# Reading a minibinder's interface with glutathione transferase

The starting design is a 65-residue minibinder that lays two helices against a largely helical surface of its target, a glutathione transferase from Neoptera, a group of winged insects. All structures and binding effects here are computed rather than measured.

Target sequence: MDFYHLPLSAPCQSVRLVAKALGLHLNLKELDLLNGEHLKPEFLKINPQHTIPTLVDNDFVLWESRAILTYLCEKYGKNDGLYPKDPKKRALVNQRLYFDMGTLYQRFSQAFYPVMMEGKELAADN

Starting design: SPHHYLVIADGLEFNLSMHFGYMMIRMFDPDGEDFTDEDWLELLDEEFDKFIKEMAEENGQDPNI

Backbone model:
Amino acid sequence: MDFYHLPLSAPCQSVRLVAKALGLHLNLKELDLLNGEHLKPEFLKINPQHTIPTLVDNDFVLWESRAILTYLCEKYGKNDGLYPKDPKKRALVNQRLYFDMGTLYQRFSQAFYPVMMEGKELAADN
Amino acid sequence: SPHHYLVIADGLEFNLSMHFGYMMIRMFDPDGEDFTDEDWLELLDEEFDKFIKEMAEENGQDPNI
Repeated sequence: MDFYHLPLSAPCQSVRLVAKALGLHLNLKELDLLNGEHLKPEFLKINPQHTIPTLVDNDFVLWESRAILTYLCEKYGKNDGLYPKDPKKRALVNQRLYFDMGTLYQRFSQAFYPVMMEGKELAADN
Repeated sequence: SPHHYLVIADGLEFNLSMHFGYMMIRMFDPDGEDFTDEDWLELLDEEFDKFIKEMAEENGQDPNI
């Protein structure tokens, strides 16, 4: 299955971690976001939201890293160990996915990406 | 904790902490001359294997890799 990603993206790495835990092979397709490859017609036909990660599993296209995680577990898991069928255990996994999306990752990116870019600019002026 | 389902949830925090480590390295080596992105990705892949193995051993299951 094709996996459109950036190697250093935390949401993309989360999908790769779960795929590895499931013993799945992902055909990695790196997108050059800096040069707008995600905005070209070739990718917009796949994902009109032009986001990464994007999974293509035969004729099924899915984006949103956290949706991809649960999809892979449901379809390819040997058992329900990673994404339980038990309602209480499943709810705890979902709680962590929503907390990570809405709170933890957002705060991380807002705090660190500006500092990282400023540091890179200063080093380049040396 | 012996909960295999934690690979999803704890894996999110694990990946975020690894990404924070990458950012710290780049603050001191912004051009990647001493520790390249390829070096980082190789380290990350090794840390993935360790994380998965620890989760599988705690749950009494074989790793899926």

The binder's first helix runs from the target's Leu82, past Arg96, to Phe108 and Phe112. Its second helix covers the target's Leu8, Leu17 and Ala21, and forms salt bridges with Lys20. Each mutant is built on and compared with the reference, meaning the best design so far.

## Along the two helices

The first mutant changes the binder's Leu12, which rests against the target's Leu69, Leu97 and Asp100, to Val. What this does, basically, is sharply reduce predicted binding. No reliable pose emerges, so the new contacts are unknown. Valine is shorter and less suited to a helix, which may be costly in this sequence.

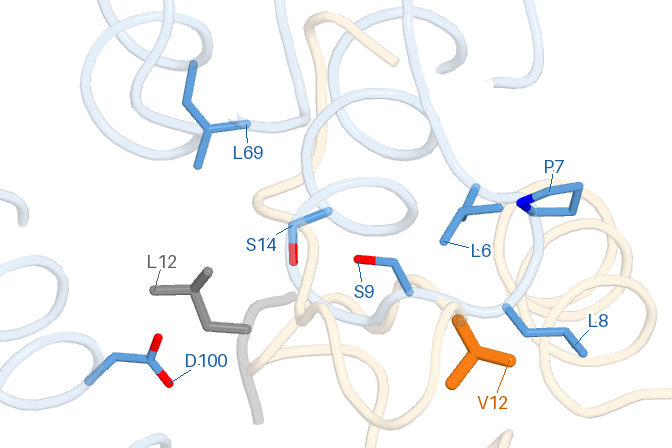
Binder Leu12 (gray) to Val (orange), overlaid on the reference pose, with target residues including Leu69 and Asp100 in blue. Each close-up shows one of several predicted models, with close polar atoms joined by dashes; the text follows the consensus of the predictions, so the two can differ.

On the second helix, binder Asp37, which touches the target's Leu8, goes to Glu. This mutant's predicted grip is looser than before. Its placement is uncertain, but a longer acid presumably offers little to a nonpolar neighbour.

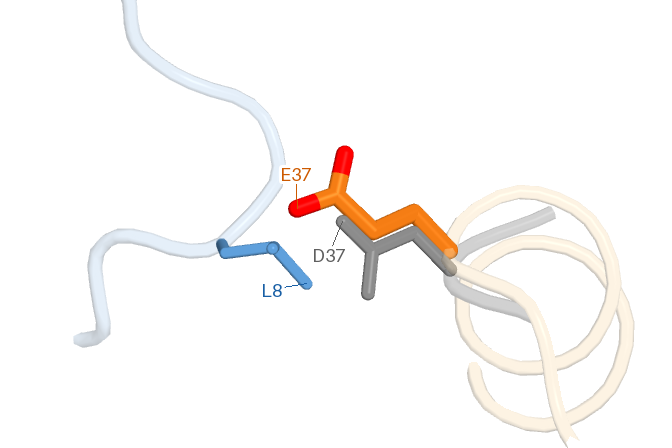
Binder Asp37 to Glu, overlaid on the reference pose beside target Leu8.

Next come two binder substitutions, His19 to Phe and Ile65 to Phe. The histidine meets the target's Ala10 and Phe108, while the terminal isoleucine grazes its Ala21. Against the reference, the pair is predicted to make a poorer binder. Without a dependable structure, neither change can be singled out.

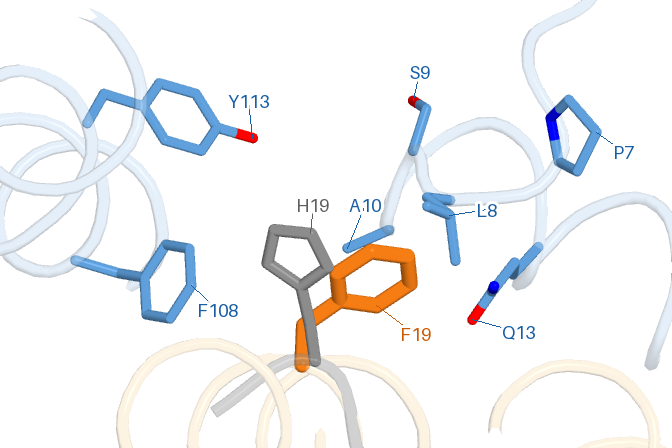
Binder His19 to Phe, with target residues including Ala10, Gln13 and Phe108.

Binder Leu12 to Val is now paired with Ile52 to Met, at a position touching the target's Ala21. If both were made, binding would probably be badly compromised. The pose is unresolved, though the valine could explain the loss, given its showing alone.

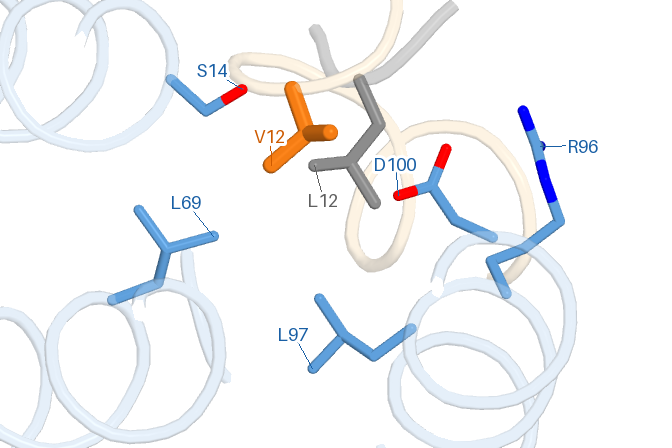
Binder Leu12 to Val, overlaid on the reference pose near target Leu69, Leu97 and Asp100.

Another mutant combines binder Pro30 to Glu, Asp37 to Glu and Ile65 to Phe. The loop proline has no lasting target contact, and the others lie by the target's Leu8 and Ala21, respectively. Their basic effect is a steep fall in predicted binding. No trustworthy contacts are available to explain it, although removing a proline may loosen the loop.

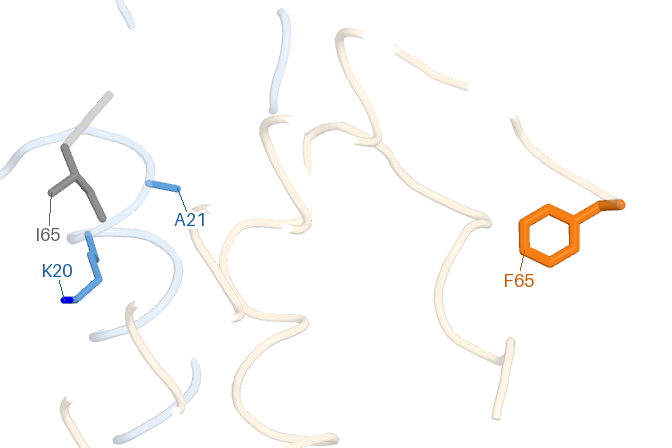
Binder Ile65 to Phe, overlaid on the reference pose near target Lys20 and Ala21.

Binder Leu12, beside the target's Leu69, Leu97 and Asp100, next goes to Lys. The modelled grip is far looser than before, with no settled pose. Burying a charge among leucines probably costs more than pairing with the aspartate could repay.

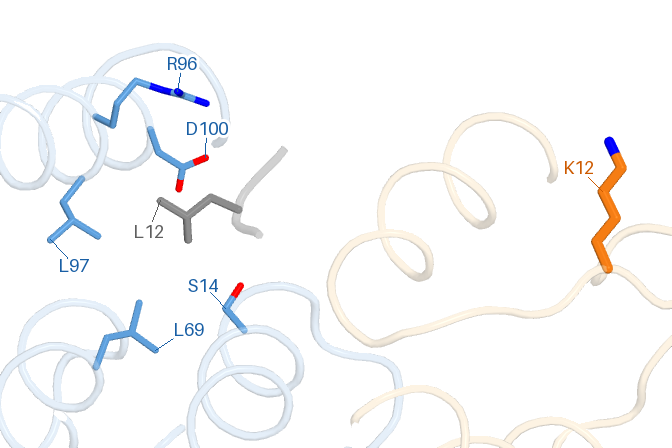
Binder Leu12 to Lys, overlaid on the reference pose near target Leu69, Leu97 and Asp100.

## The salt bridges and their surroundings

Binder Asp45 to Lys alters a residue that forms a salt bridge with the target's Lys20. Against the reference, this is predicted to leave a much poorer binder. Its position is uncertain, but repulsion is a likely cause, since the lysine would face the target's positive Arg16 and Lys20.

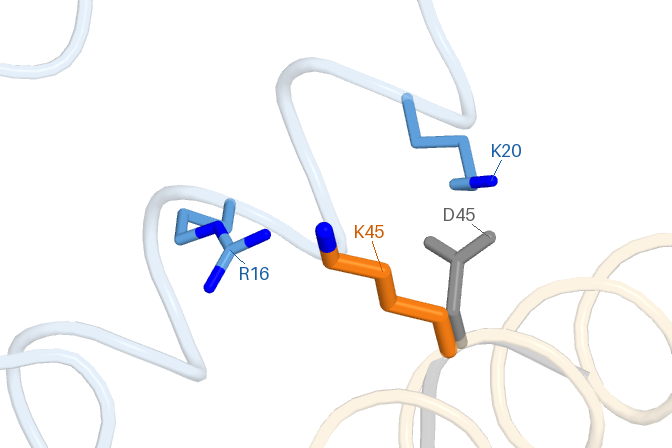
Binder Asp45 to Lys, overlaid on the reference pose beside target Arg16 and Lys20.

Binder Asn15 to Glu comes with Asp37 to Leu. The asparagine lies against the target's Ser14 and Leu17, the aspartate against its Leu8. With these substitutions, binding would probably be compromised. No clear pose results. A partly buried charge at binder position 15 could be responsible, as could losing the aspartate.

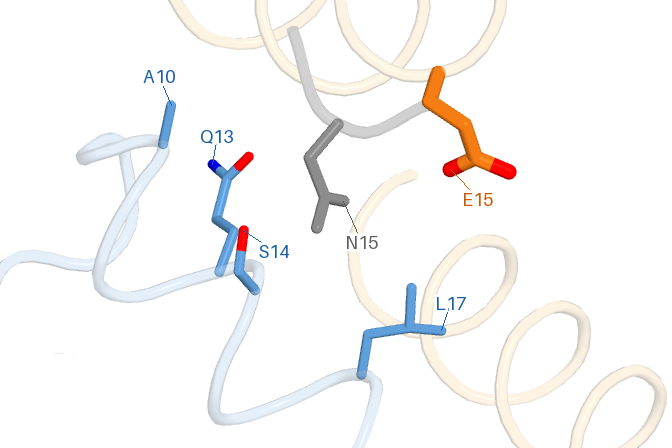
Binder Asn15 to Glu, overlaid on the reference pose near target Ala10, Gln13, Ser14 and Leu17.

The next mutant takes binder Glu13 to Trp and Phe20 to Tyr. The glutamate pairs with the target's Arg96, and the phenylalanine nestles against its Phe108 and Phe112. What the pair does is greatly weaken predicted binding. With no reliable structure, both the lost salt bridge and a hydroxyl entering a nonpolar patch remain suspects.

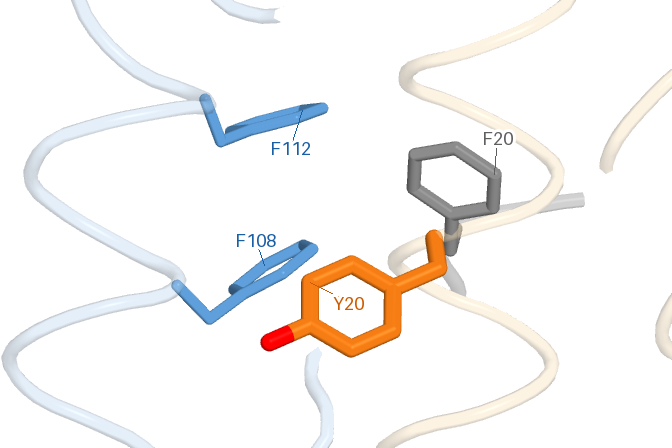
Binder Phe20 to Tyr, with target Phe108 and Phe112.

Binder Ala9 to Leu and Tyr22 to Val change residues that touch the target's Arg96 and Leu8, respectively. The expected grip is much looser than before, and the placement is unclear. Leucine may crowd one site, or valine may leave the other uncovered.

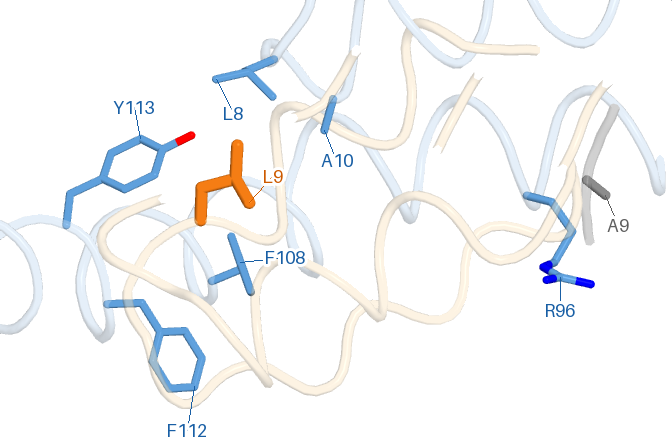
Binder Ala9 to Leu, overlaid on the reference pose, with target residues including Arg96 and Leu8.

Binder Asp37, next to the target's Leu8, now goes to Phe, while binder Phe51, which has no consistent target partner, goes to Met. Relative to the reference, the prediction is a poorer binder, again without a firm pose. Aspartate may help stabilize the start of the second helix, which would fit every replacement tried there.

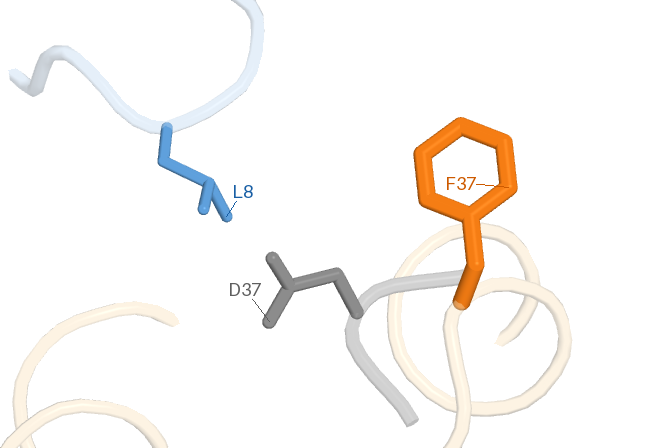
Binder Asp37 to Phe, overlaid on the reference pose beside target Leu8.

## The first helix and the tail

This mutant joins binder Leu12 to Val, Glu13 to Trp and Ile65 to Phe. The old residues meet the target around Leu97, at Arg96 and, faintly, at Ala21. If all three were made, binding would probably be greatly improved, and this mutant becomes the reference.

Binder Val12 now meets target Met101, and binder Trp13 lies on target Leu104. At the tail, binder Phe65 rests on the target's Leu82 and makes backbone hydrogen bonds with its Ala21 and Lys78. Elsewhere, binder Leu16 trades the target's Leu104 and Phe108 for Asp100, while binder Ile8 reaches target Val18 and binder Met55 reaches target Leu82.

Each substitution has appeared earlier only in mutants that fare worse. Together they may seat the first helix differently, letting a small residue and a large neighbour fit side by side. None earns the credit alone.

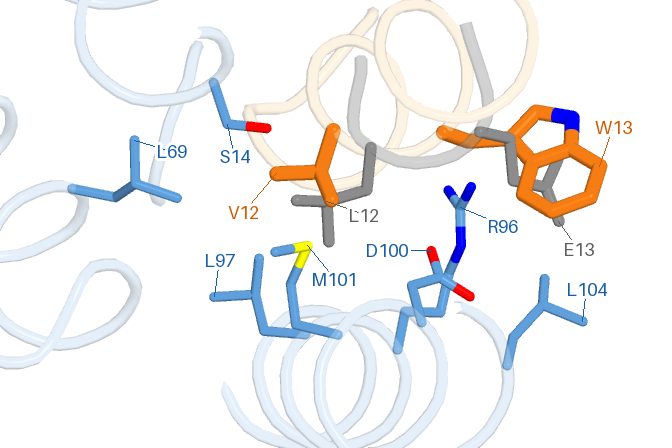
Binder Leu12 to Val and Glu13 to Trp, with target residues including Arg96, Met101 and Leu104.

## Both ends of the first helix

Binder Met27, which touches the target's Phe112, Val115 and Met116, goes to Leu. This basically leaves predicted binding as it was, and is not carried forward. Leucine keeps the target's Phe112 and Val115 but loses Met116, suggesting that contact matters little.

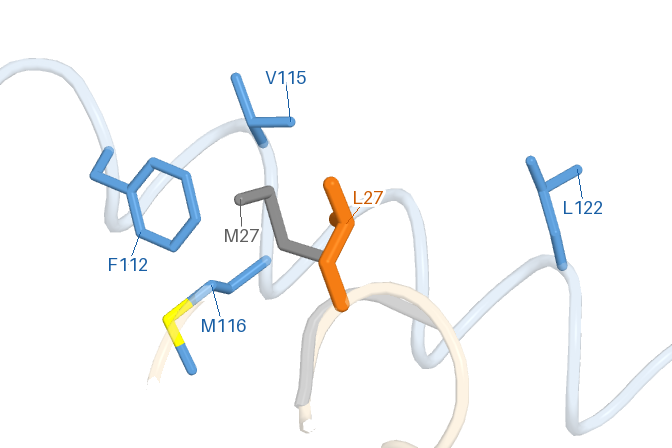
Binder Met27 to Leu, with target Phe112, Val115, Met116 and Leu122.

In the loop before the first helix, binder Val7 goes to Thr. The valine sits against the target's Leu82, Pro84 and Val93. The mutant's predicted grip is far tighter than before, making it the reference. Threonine keeps the same partners, and binder Ala9 gains target Val93, which hardly explains so large an effect. Threonine often caps the start of a helix and may steady this one.

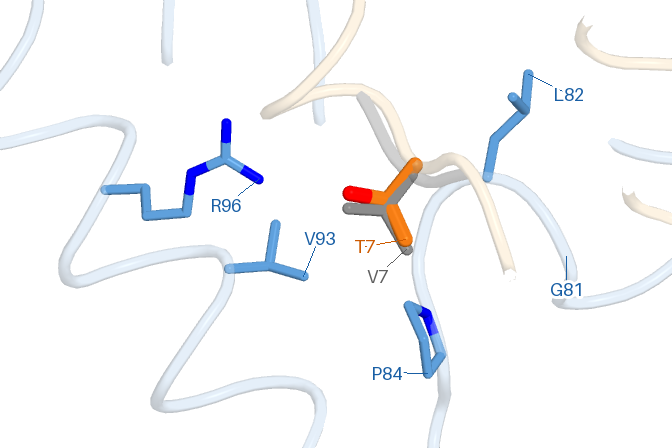
Binder Val7 to Thr, with target residues including Leu82, Pro84 and Val93.

Binder Gly11 to Ile comes with Trp40 to Tyr. The old residues only brush the target's Leu17 and Leu8, respectively. Against the reference, the pair is predicted to make a better binder, and both are carried forward.

Binder Ile11 reaches the target's Val18 and Leu82, while binder Tyr40 merely skims its Leu8 and Gln13. The target's Leu17 gains binder Phe14, Asn15 and Leu44 but loses Phe51, and the target's Gln13 loses binder His19 and Phe48. Isoleucine plausibly fills a gap and firms the helix, though neither substitution is tested alone.

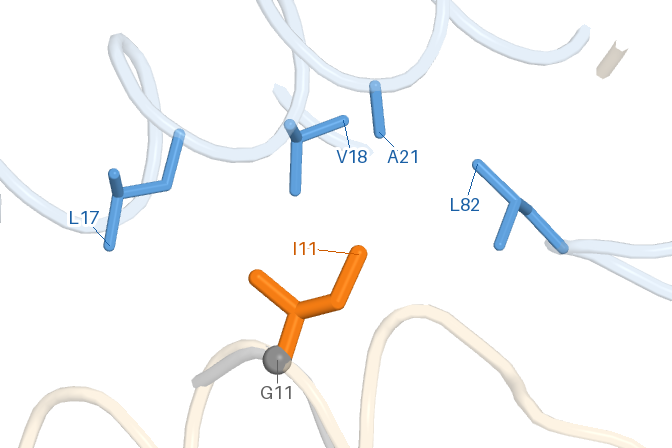
Binder Gly11 to Ile, with target Leu17, Val18, Ala21 and Leu82.

Next, binder Ile8 goes to Leu and Asp31 to Tyr. The isoleucine sits among the target's Val18, Leu82, Tyr83, Val93 and Leu97, while the aspartate has no regular partner. With both changes, binding would probably be about the same, so the reference stands.

Binder Leu8 keeps the target's Val18 and Leu97 and a backbone hydrogen bond to its Leu82, shifting the remaining contacts to Leu69, Thr70 and Cys73. Binder Tyr31 touches the target's Lys120 and Ala123, hydrogen bonding to the lysine's backbone. These new contacts apparently bring no net benefit.

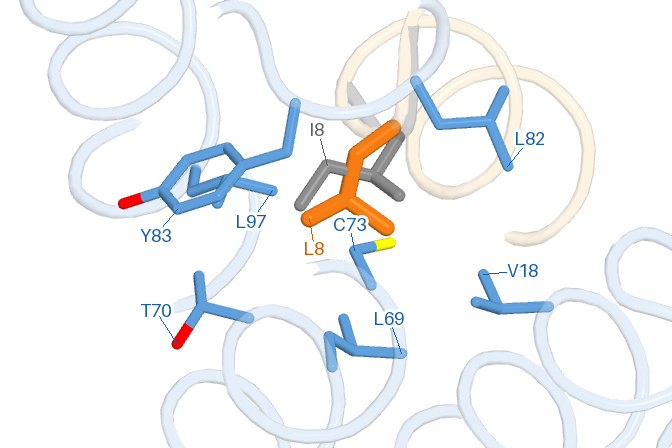
Binder Ile8 to Leu, with target residues including Val18, Leu69, Cys73 and Leu97.

In that same pocket, binder Ile8 goes to Val alone. What this does is leave predicted binding essentially unchanged, and isoleucine stays. Valine touches the target's Val18, Leu69, Cys73 and Leu97 and retains the backbone bond, so the pocket seems to accept several aliphatic shapes.

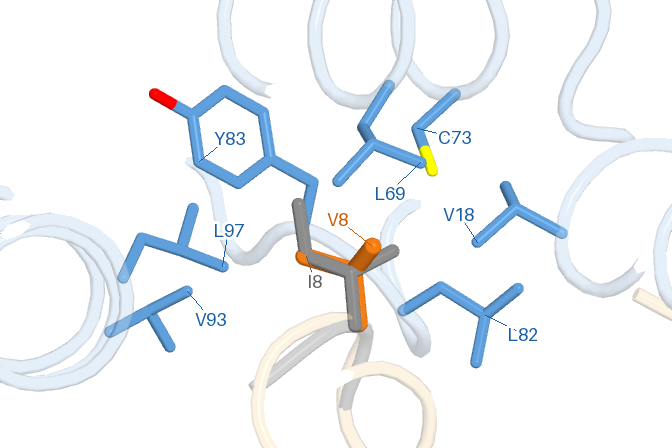
Binder Ile8 to Val, with target residues including Val18, Cys73, Leu82 and Leu97.

## The whole interface

The best design carries Val7 to Thr, Gly11 to Ile, Leu12 to Val, Glu13 to Trp, Trp40 to Tyr and Ile65 to Phe. Its interface is confidently modelled, and it is predicted to bind far better than the start.

Final design: SPHHYLTIADIVWFNLSMHFGYMMIRMFDPDGEDFTDEDYLELLDEEFDKFIKEMAEENGQDPNF

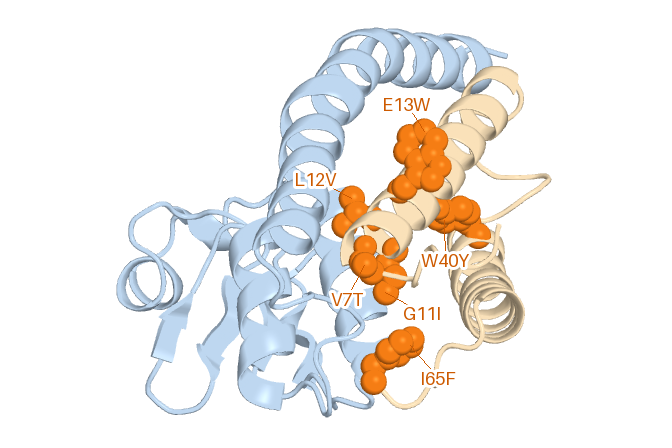
The final complex, with the target pale blue, the binder pale orange and side chains that differ from the start as orange spheres.

The predictions favor a largely nonpolar face on the binder's first helix, preceded by threonine at position 7. An aliphatic residue at 8 and isoleucine at 11, the latter tested only with Tyr40, cover the region around the target's Val18. Binder Val12, Trp13 and Phe65 are favored as a set, meeting the target's Met101, Leu104 and Leu82. Binder Phe20, Met23 and either methionine or leucine at 27 cover the patch around the target's Phe108 and Phe112.

On the binder's second helix, the predictions favor keeping Asp37 and the acids at 45 and 49, which face the target's Lys20. They argue against lysine at binder positions 12 and 45, and against shortening Leu12 to valine without its companion substitutions.